# A minibinder against the gammaproteobacterial sn-glycerol-3-phosphate transporter

Target sequence: MRIVQYGIYGLLIGNLTLANAQASELEDFRVQVQTSLWTTHFNPKPEHNNDQNLIGIEIYGKRLPSSRYQRYNDAFNYARPLAGAAWFRNSFGQKSLYAYGGVRQNLIRYGDVQTYGKLTAGFIHGYRGEYEDKIPFNQLGIAPAILPMLGAQYQRSFAELTLFGVSGVMLTVGLTF

Starting binder, 63 residues: MSKLIAEALEIYYNYDDEEAIKKLKKLYEKAIDEGDKVAALFIAQMANQLGAPDAPEKYFEYI

Structure prediction before any mutation:
Amino acid sequence: MRIVQYGIYGLLIGNLTLANAQASELEDFRVQVQTSLWTTHFNPKPEHNNDQNLIGIEIYGKRLPSSRYQRYNDAFNYARPLAGAAWFRNSFGQKSLYAYGGVRQNLIRYGDVQTYGKLTAGFIHGYRGEYEDKIPFNQLGIAPAILPMLGAQYQRSFAELTLFGVSGVMLTVGLTF
Amino acid sequence: MSKLIAEALEIYYNYDDEEAIKKLKKLYEKAIDEGDKVAALFIAQMANQLGAPDAPEKYFEYI
């Protein structure tokens, strides 16, 4: 039932509005945990599952050396390397895993809200059986992927849009730690 | 990765959803007892993905 899922999202949103307002929280986190709220496919089909129920975790490293653009901005406009994994139901309902590395580049900051881009690359496992041919280069159910994301963070809370190829877009929300 | 998250993943892949939910409920209480908020949230989201009827309300009380 979707009411339980909306209850989870309501609690997450409620925590976002009640989180402590600390500027250092945008810089001092090492771990993110996230879940998906919705997915939309650009060319929808009856068999598409828009209910990924994603469980994501990411581990962040120290900020990378400043770039030319970072020198013109405050301390929050910098890049950080990351590694992560996401457990989700794919567009056909199959249990799937995306294991990846990437980088988060902080972008424009609007007050206490930090926008950012993220580029990840890794491997997706889970397109198996009759759906094995639905993802390119899928050998033994394992396929390479490059996924860009665009997000915004307020305190310990964030929301992200992930573009998965030309197939669709997914909205996730989560907490930093 | 904490040992609790690794245990959750073992449960996720090796048990039927109903049995996995029961084991994840116990593991969630262990994460709470240890003060491991990251593991607690991860386990709660996993139980929700598997269809646990009470996961959102119960698990978010402790996070």

The site is a largely hydrophobic face of the target's strands. Binder helix 3 lies across target Val31, Val33, Thr35, Ile55 and Phe177, while helix 1 gathers around target Trp87. Binder Asp17 forms salt bridges with target Arg89 and Lys95.

All structures and changes in binding here are computed predictions, with nothing measured in the lab. Each mutant is made from and compared with the reference, the best design so far.

## The binder helices and the strand face

Mutant 1 carries L41M and Q45K in helix 3. Binder Leu41 rests on target Val33 and Phe177, and Gln45 on target Thr35 and Ile55. The mutant ranks lower and is dropped. Its pose is too uncertain to read, though a lysine charge may fit poorly beside target Ile55.

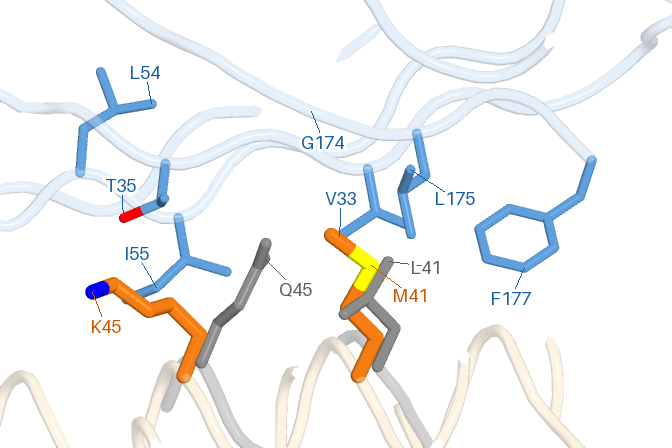
Q45K and L41M, with old side chains in gray, new ones in orange, and target residues including Val33, Thr35, Ile55 and Phe177 in blue. The close-ups each come from a single predicted structure, whose polar contacts are dashed; a bond that most other predictions lack is treated as absent in the text.

Mutant 2 makes L9Y and Y12F in helix 1. Both original residues touch target Trp87, and binder Tyr12 also lies along target Lys95, with a backbone hydrogen bond. The modelled interaction gets much weaker, and no reliable pose emerges. Added bulk at position 9 or the missing hydroxyl at 12 could be responsible.

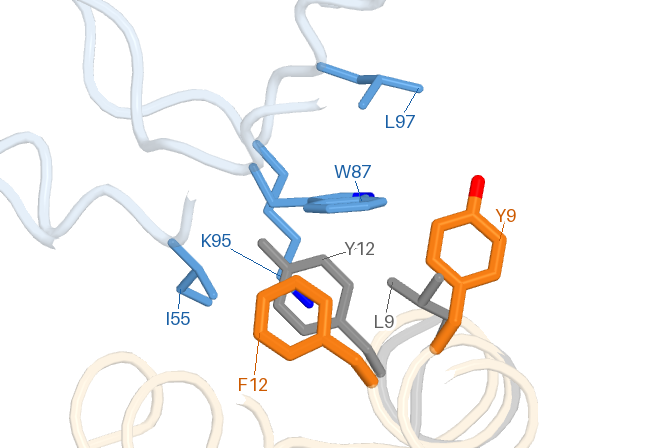
L9Y and Y12F laid onto the reference pose, with target Ile55, Trp87, Lys95 and Leu97.

Mutant 3 combines F42I and F60M. Binder Phe42 spans target Ile55 and Trp87, while Phe60, in the C-terminal loop, meets target Ile8, Leu11 and Leu12. By the model, this mutant is far less likely to bind. It cannot be placed confidently; removing both rings may give up too much hydrophobic surface.

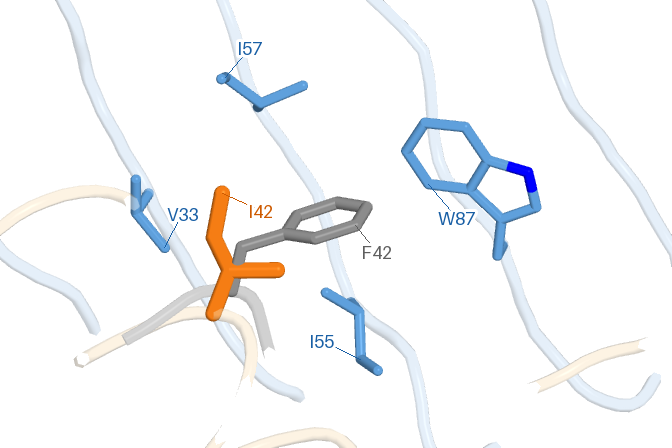
F42I among target Val33, Ile55, Ile57 and Trp87.

In mutant 4, Y12D replaces the ring against target Trp87 and Lys95, and P56M replaces a loop proline touching target Val4 and Ile8. It ranks far lower, with no dependable pose. Aspartate could in principle pair with the lysine, but probably cannot replace the tyrosine's packing.

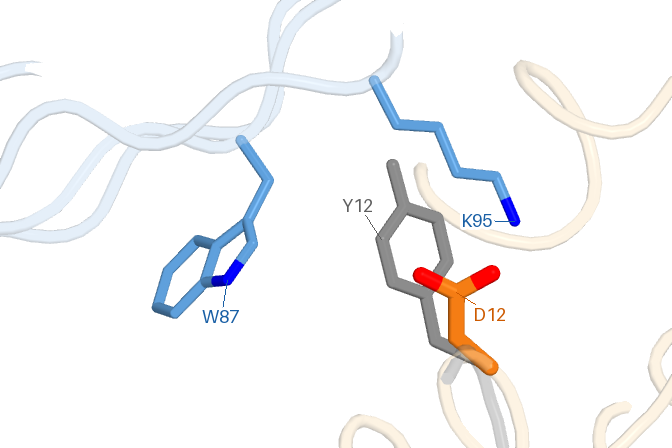
Y12D laid onto the reference pose, beside target Trp87 and Lys95.

Mutant 5 pairs Y13V with Q45Y. Binder Tyr13 leans on target Trp87 and hydrogen-bonds to it; Gln45 covers target Thr35 and Ile55. The modelled interaction becomes far weaker, and the placement is unclear. Valine has no side-chain hydrogen bond to offer, and tyrosine may be too large for position 45.

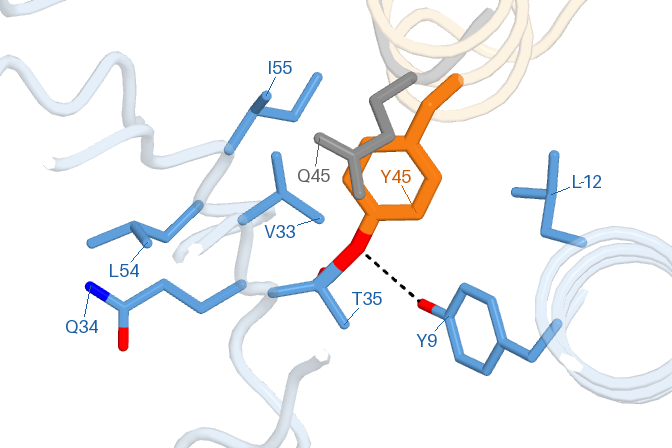
Q45Y near target Val33, Gln34, Thr35 and Ile55.

Mutant 6, still built on the starting design, introduces V38P and E57P. Binder Val38 touches target Val31 and Phe177, while loop residue Glu57 has no lasting contact. It ranks higher and becomes the reference, carrying both edits forward. In a shifted pose, Pro38 keeps target Phe177 and Pro57 stays free. Binder Leu41 now reaches target Leu175, and Phe42 reaches target Ile57. A proline early in helix 3 may reseat the helix, though a stiffer loop could also contribute.

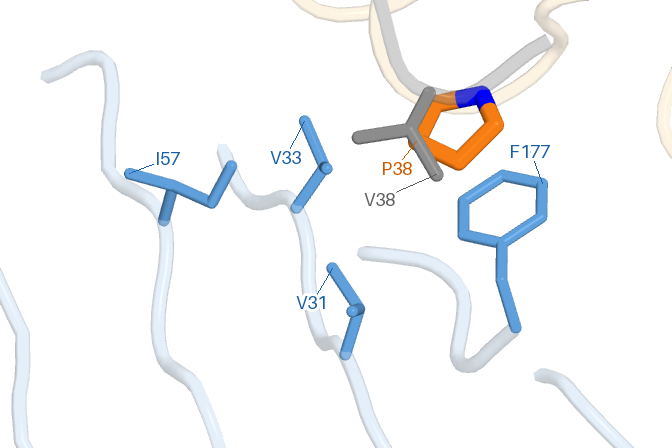
V38P with target Val31, Val33, Ile57 and Phe177.

Mutant 7 makes M46F and Y59L, where binder Met46 touches target Ile55 and Tyr59 touches target Leu175. It ranks far below the new reference. Phe46 adds target Trp87, Leu59 spreads over target Val33 to Thr35, Gly174 and Leu175, and the binder's tail gains further contacts. However, binder Tyr12 loses target Trp87 and Gln45 loses target Thr35, so the new packing may displace more useful interactions.

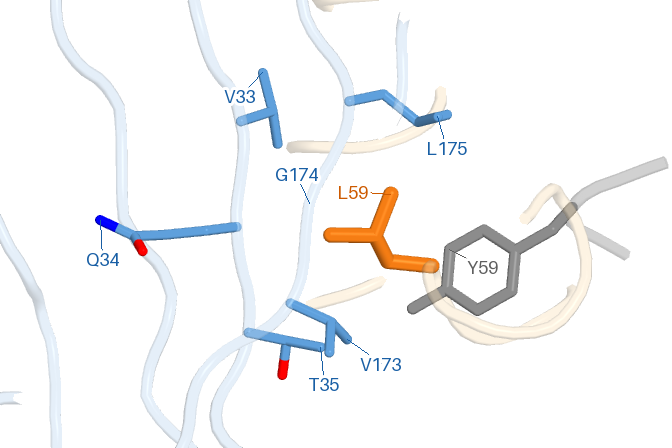
Y59L near target Val33, Thr35 and Leu175, with the old binder laid onto the new pose.

Mutant 8 brings L9I, at a leucine touching target Trp87, and Q45L, at the glutamine over target Thr35 and Ile55. The model finds it more likely to bind, and both edits enter the reference. Ile9 and Leu45 keep the same partners, while a shift brings binder Met46 onto target Trp87. A compact, nonpolar leucine plausibly suits this patch better than glutamine, lysine or tyrosine, but its effect cannot be separated from that of L9I.

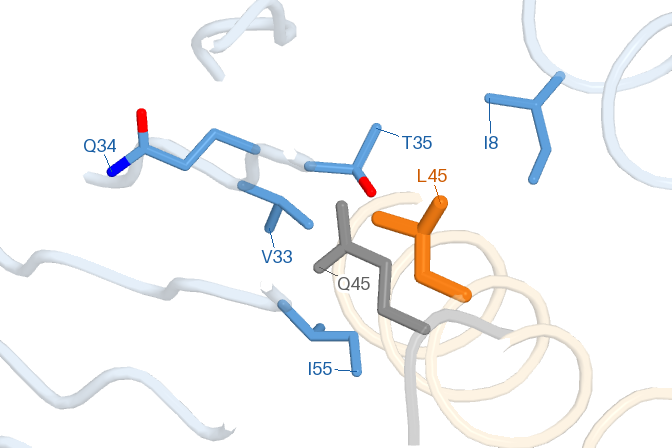
Q45L near target Val33, Thr35 and Ile55, with the old binder laid onto the new pose.

## The binder loops and the central patch

Mutant 9 applies P53K and P56V to loop prolines that have no stable target contact in the current reference. It ranks about the same and is not kept. Neither new residue engages the target. As the pose shifts, binder Phe60 gains target Leu175 and Asp17 loses its salt bridge to target Arg89, changes that may offset each other.

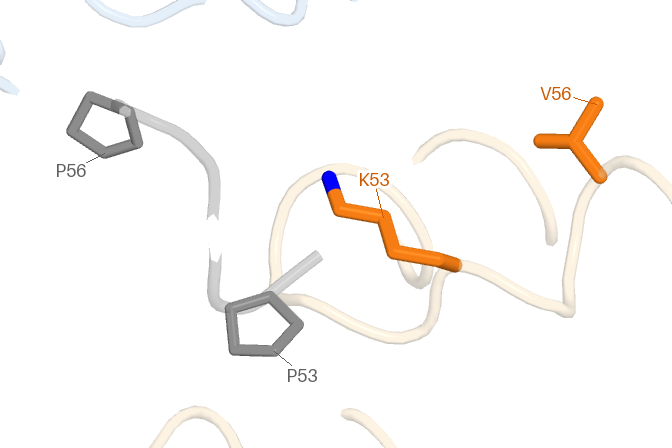
P53K and P56V, with the old binder laid onto the new pose and no target residue near enough to draw.

Mutant 10 carries F42R and I63K. Binder Phe42 sits against target Ile55, Ile57 and Trp87, whereas the terminal Ile63 has no regular partner. The modelled interaction gets far weaker. No trustworthy pose results, but burying a charge among those hydrophobic side chains would probably be costly.

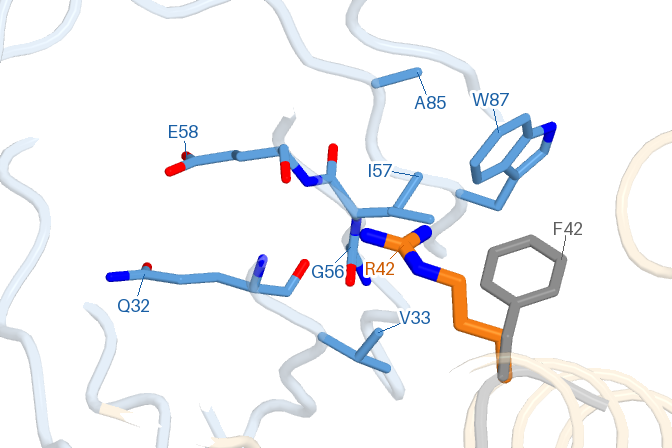
F42R laid onto the reference pose, near target Val33, Ile57 and Trp87.

Mutant 11 enlarges two side chains through I9W and L41F. Binder Ile9 meets target Trp87, and Leu41 nestles among target Val33, Leu175 and Phe177. It is much less likely to bind, by the model, and its contacts are unresolved. Crowding is a plausible cause, consistent with the earlier mutant bearing tyrosine at position 9.

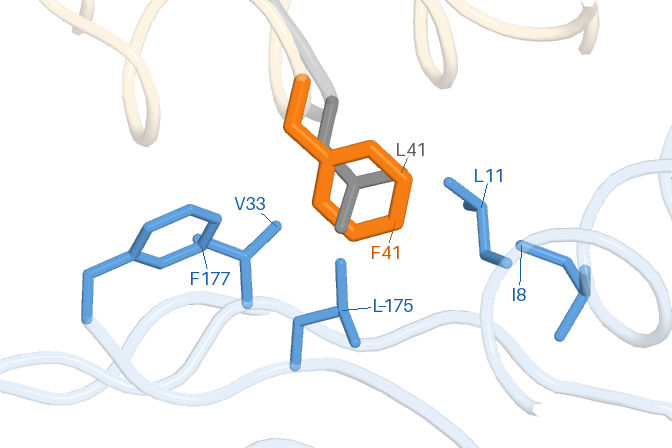
L41F with target Ile8, Leu11, Val33, Leu175 and Phe177.

Mutant 12 joins M1L with P53K. Binder Met1 touches target Ile57, and Pro53 has no persistent contact. The modelled interaction is essentially unchanged, so the reference stays. The pose shifts and Leu1 meets target Ile59 instead, apparently an even hydrophobic trade.

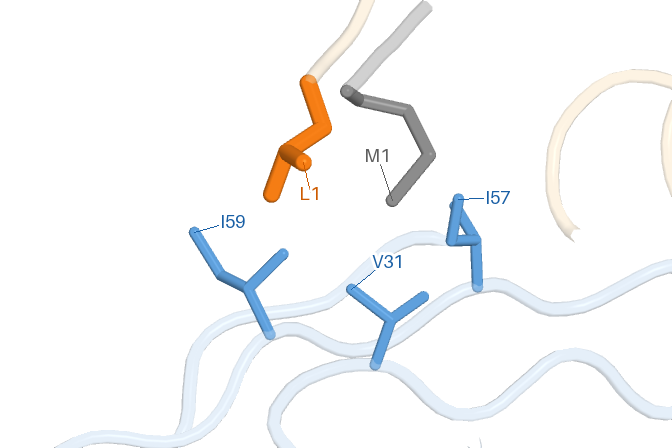
M1L beside target Val31, Ile57 and Ile59.

Mutant 13 pairs F42R with P53S, replacing the ring on target Ile55, Ile57 and Trp87 and the unengaged loop proline. It ranks far lower and has no credible pose. Since position 53 tolerates lysine in other mutants and both Arg42 mutants fall sharply, arginine is the likelier cause.

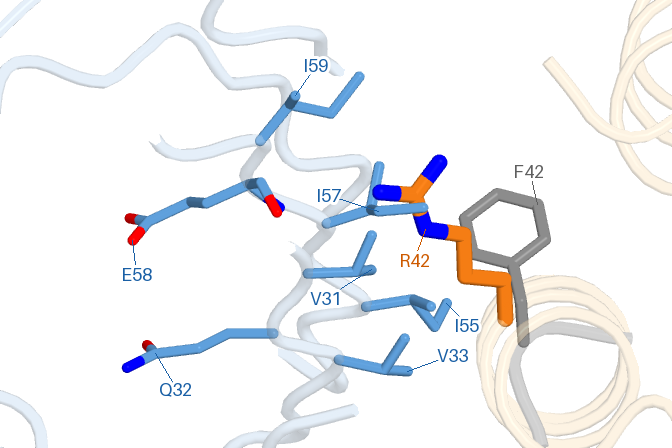
F42R laid onto the reference pose, near target Val33, Ile55 and Ile57.

## Helix 3 and the binder's C-terminal loop

Mutant 14 makes L45M and M46I. Binder Leu45 covers target Thr35 and Ile55, and Met46 touches target Trp87. The modelled interaction becomes much weaker. In a shifted pose, Met45 adds target Val33 and Gln34, and binder Phe42 also reaches that valine. Ile46 meets target Ile55 instead of Trp87, and binder Asp17 loses target Arg89. These conservative edits may draw the binder away from better contacts around the tryptophan.

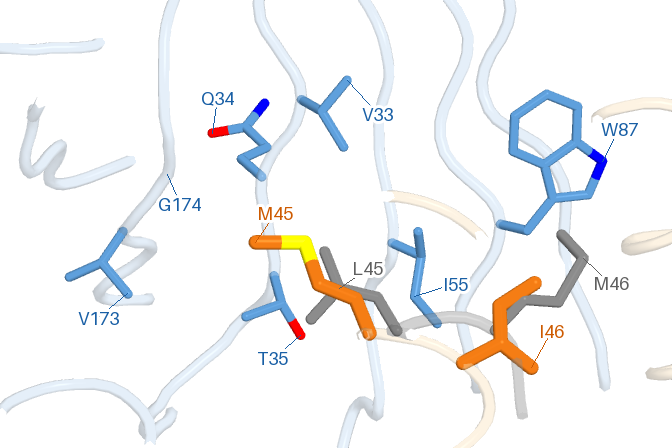
L45M and M46I with target Val33, Thr35, Ile55 and Trp87.

Mutant 15 changes the loop with A55N and P57H. Binder Ala55 only grazes target Asn53, and Pro57 has no settled partner. It ranks level with the reference, which is retained. The pose moves, with Asn55 brushing target Asp51 and His57 brushing target Leu37 and Asp51. Such light contacts probably contribute little.

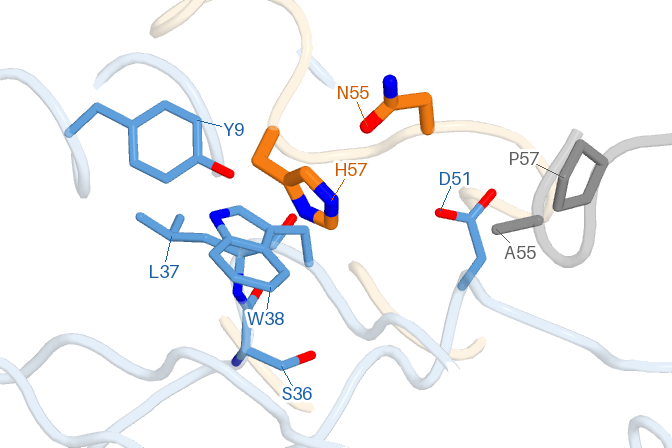
A55N and P57H near target Leu37 and Asp51, with the old binder laid onto the new pose.

Mutant 16 combines F42N, at the ring contacting target Ile55, Ile57 and Trp87, with G51A, at a helix 3 glycine without lasting contacts. By the model, it is far less likely to bind. Asn42 keeps only target Trp87, and Ala51 remains unengaged. The shifted binder gains contacts with target Val31 and Lys95, but its Tyr13 and Gln49 lose their hydrogen bonds to target Trp87. Asparagine seems too small and polar to cover the isoleucines.

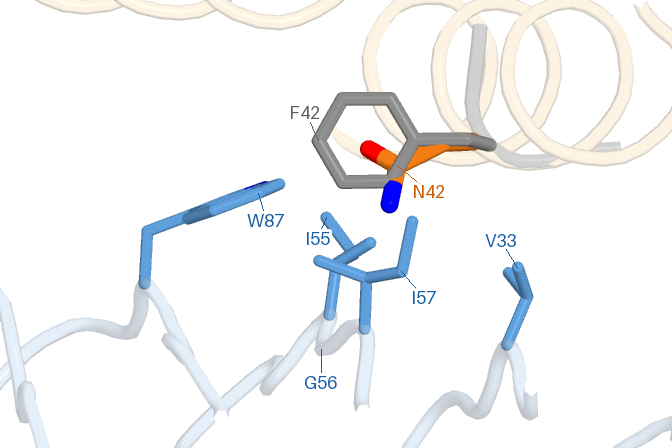
F42N among target Val33, Ile55, Ile57 and Trp87.

Mutant 17 trims that same ring with F42A and adds Y59F, at a loop tyrosine that now lacks a stable contact. It ranks far lower. The pose shifts, Ala42 retains only target Ile57, and the same hydrogen bonds to target Trp87 disappear. Binder Phe59 finds target Tyr9, Leu12, Gly174 and Leu175, but this peripheral packing apparently cannot make up for a gap at the centre.

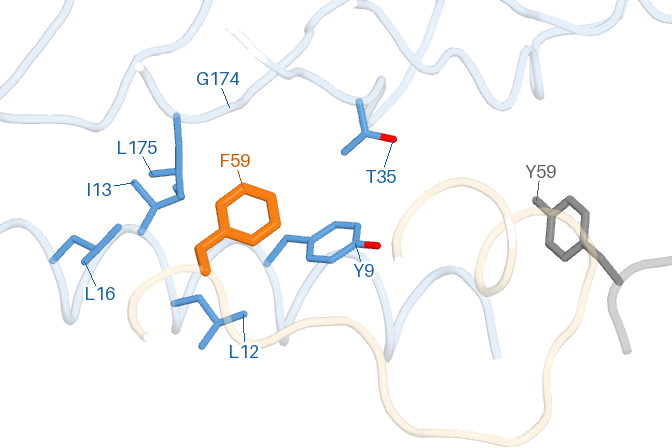
Y59F near target Tyr9, Leu12, Gly174 and Leu175, with the old binder laid onto the new pose.

## The whole interface

The best design is mutant 8, which carries L9I, V38P, Q45L and E57P. It ranks far higher than the start, and its interface is predicted with confidence.

Final binder: MSKLIAEAIEIYYNYDDEEAIKKLKKLYEKAIDEGDKPAALFIALMANQLGAPDAPPKYFEYI

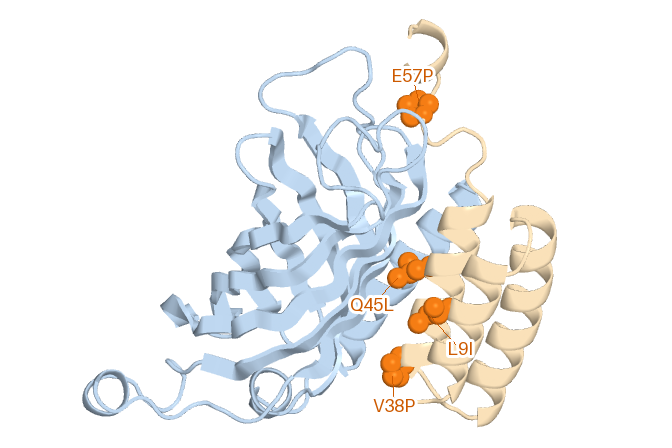
The final complex, with the target pale blue, the binder pale orange and side chains that differ from the start as orange spheres.

The predictions favor a closely fitted hydrophobic face on binder helix 3. Phe42 bridges target Ile55, Ile57 and Trp87, and every mutant replacing it ranks far lower, though always alongside another edit. Leucine suits position 41, against target Val33, Leu175 and Phe177, and position 45, over target Thr35 and Ile55. Proline fits position 38, beside target Phe177.

Around target Trp87, the favored binder offers aliphatic Ile9, flexible Met46 and aromatic Tyr12 and Tyr13. Polar contacts frame this packing: binder Tyr13 hydrogen-bonds to the tryptophan, Gln49 bonds to the backbone of target Asn53 and Trp87, and Asp17 pairs with target Arg89 and Lys95.

The predictions argue against small, polar or charged residues at binder position 42, and more tentatively against aromatic rings at 9, 41, 45 and 46 or replacing either helix 1 tyrosine. Edits confined to the loops change little, and extra peripheral contacts appear a poor trade for the central packing and the polar bonds around it.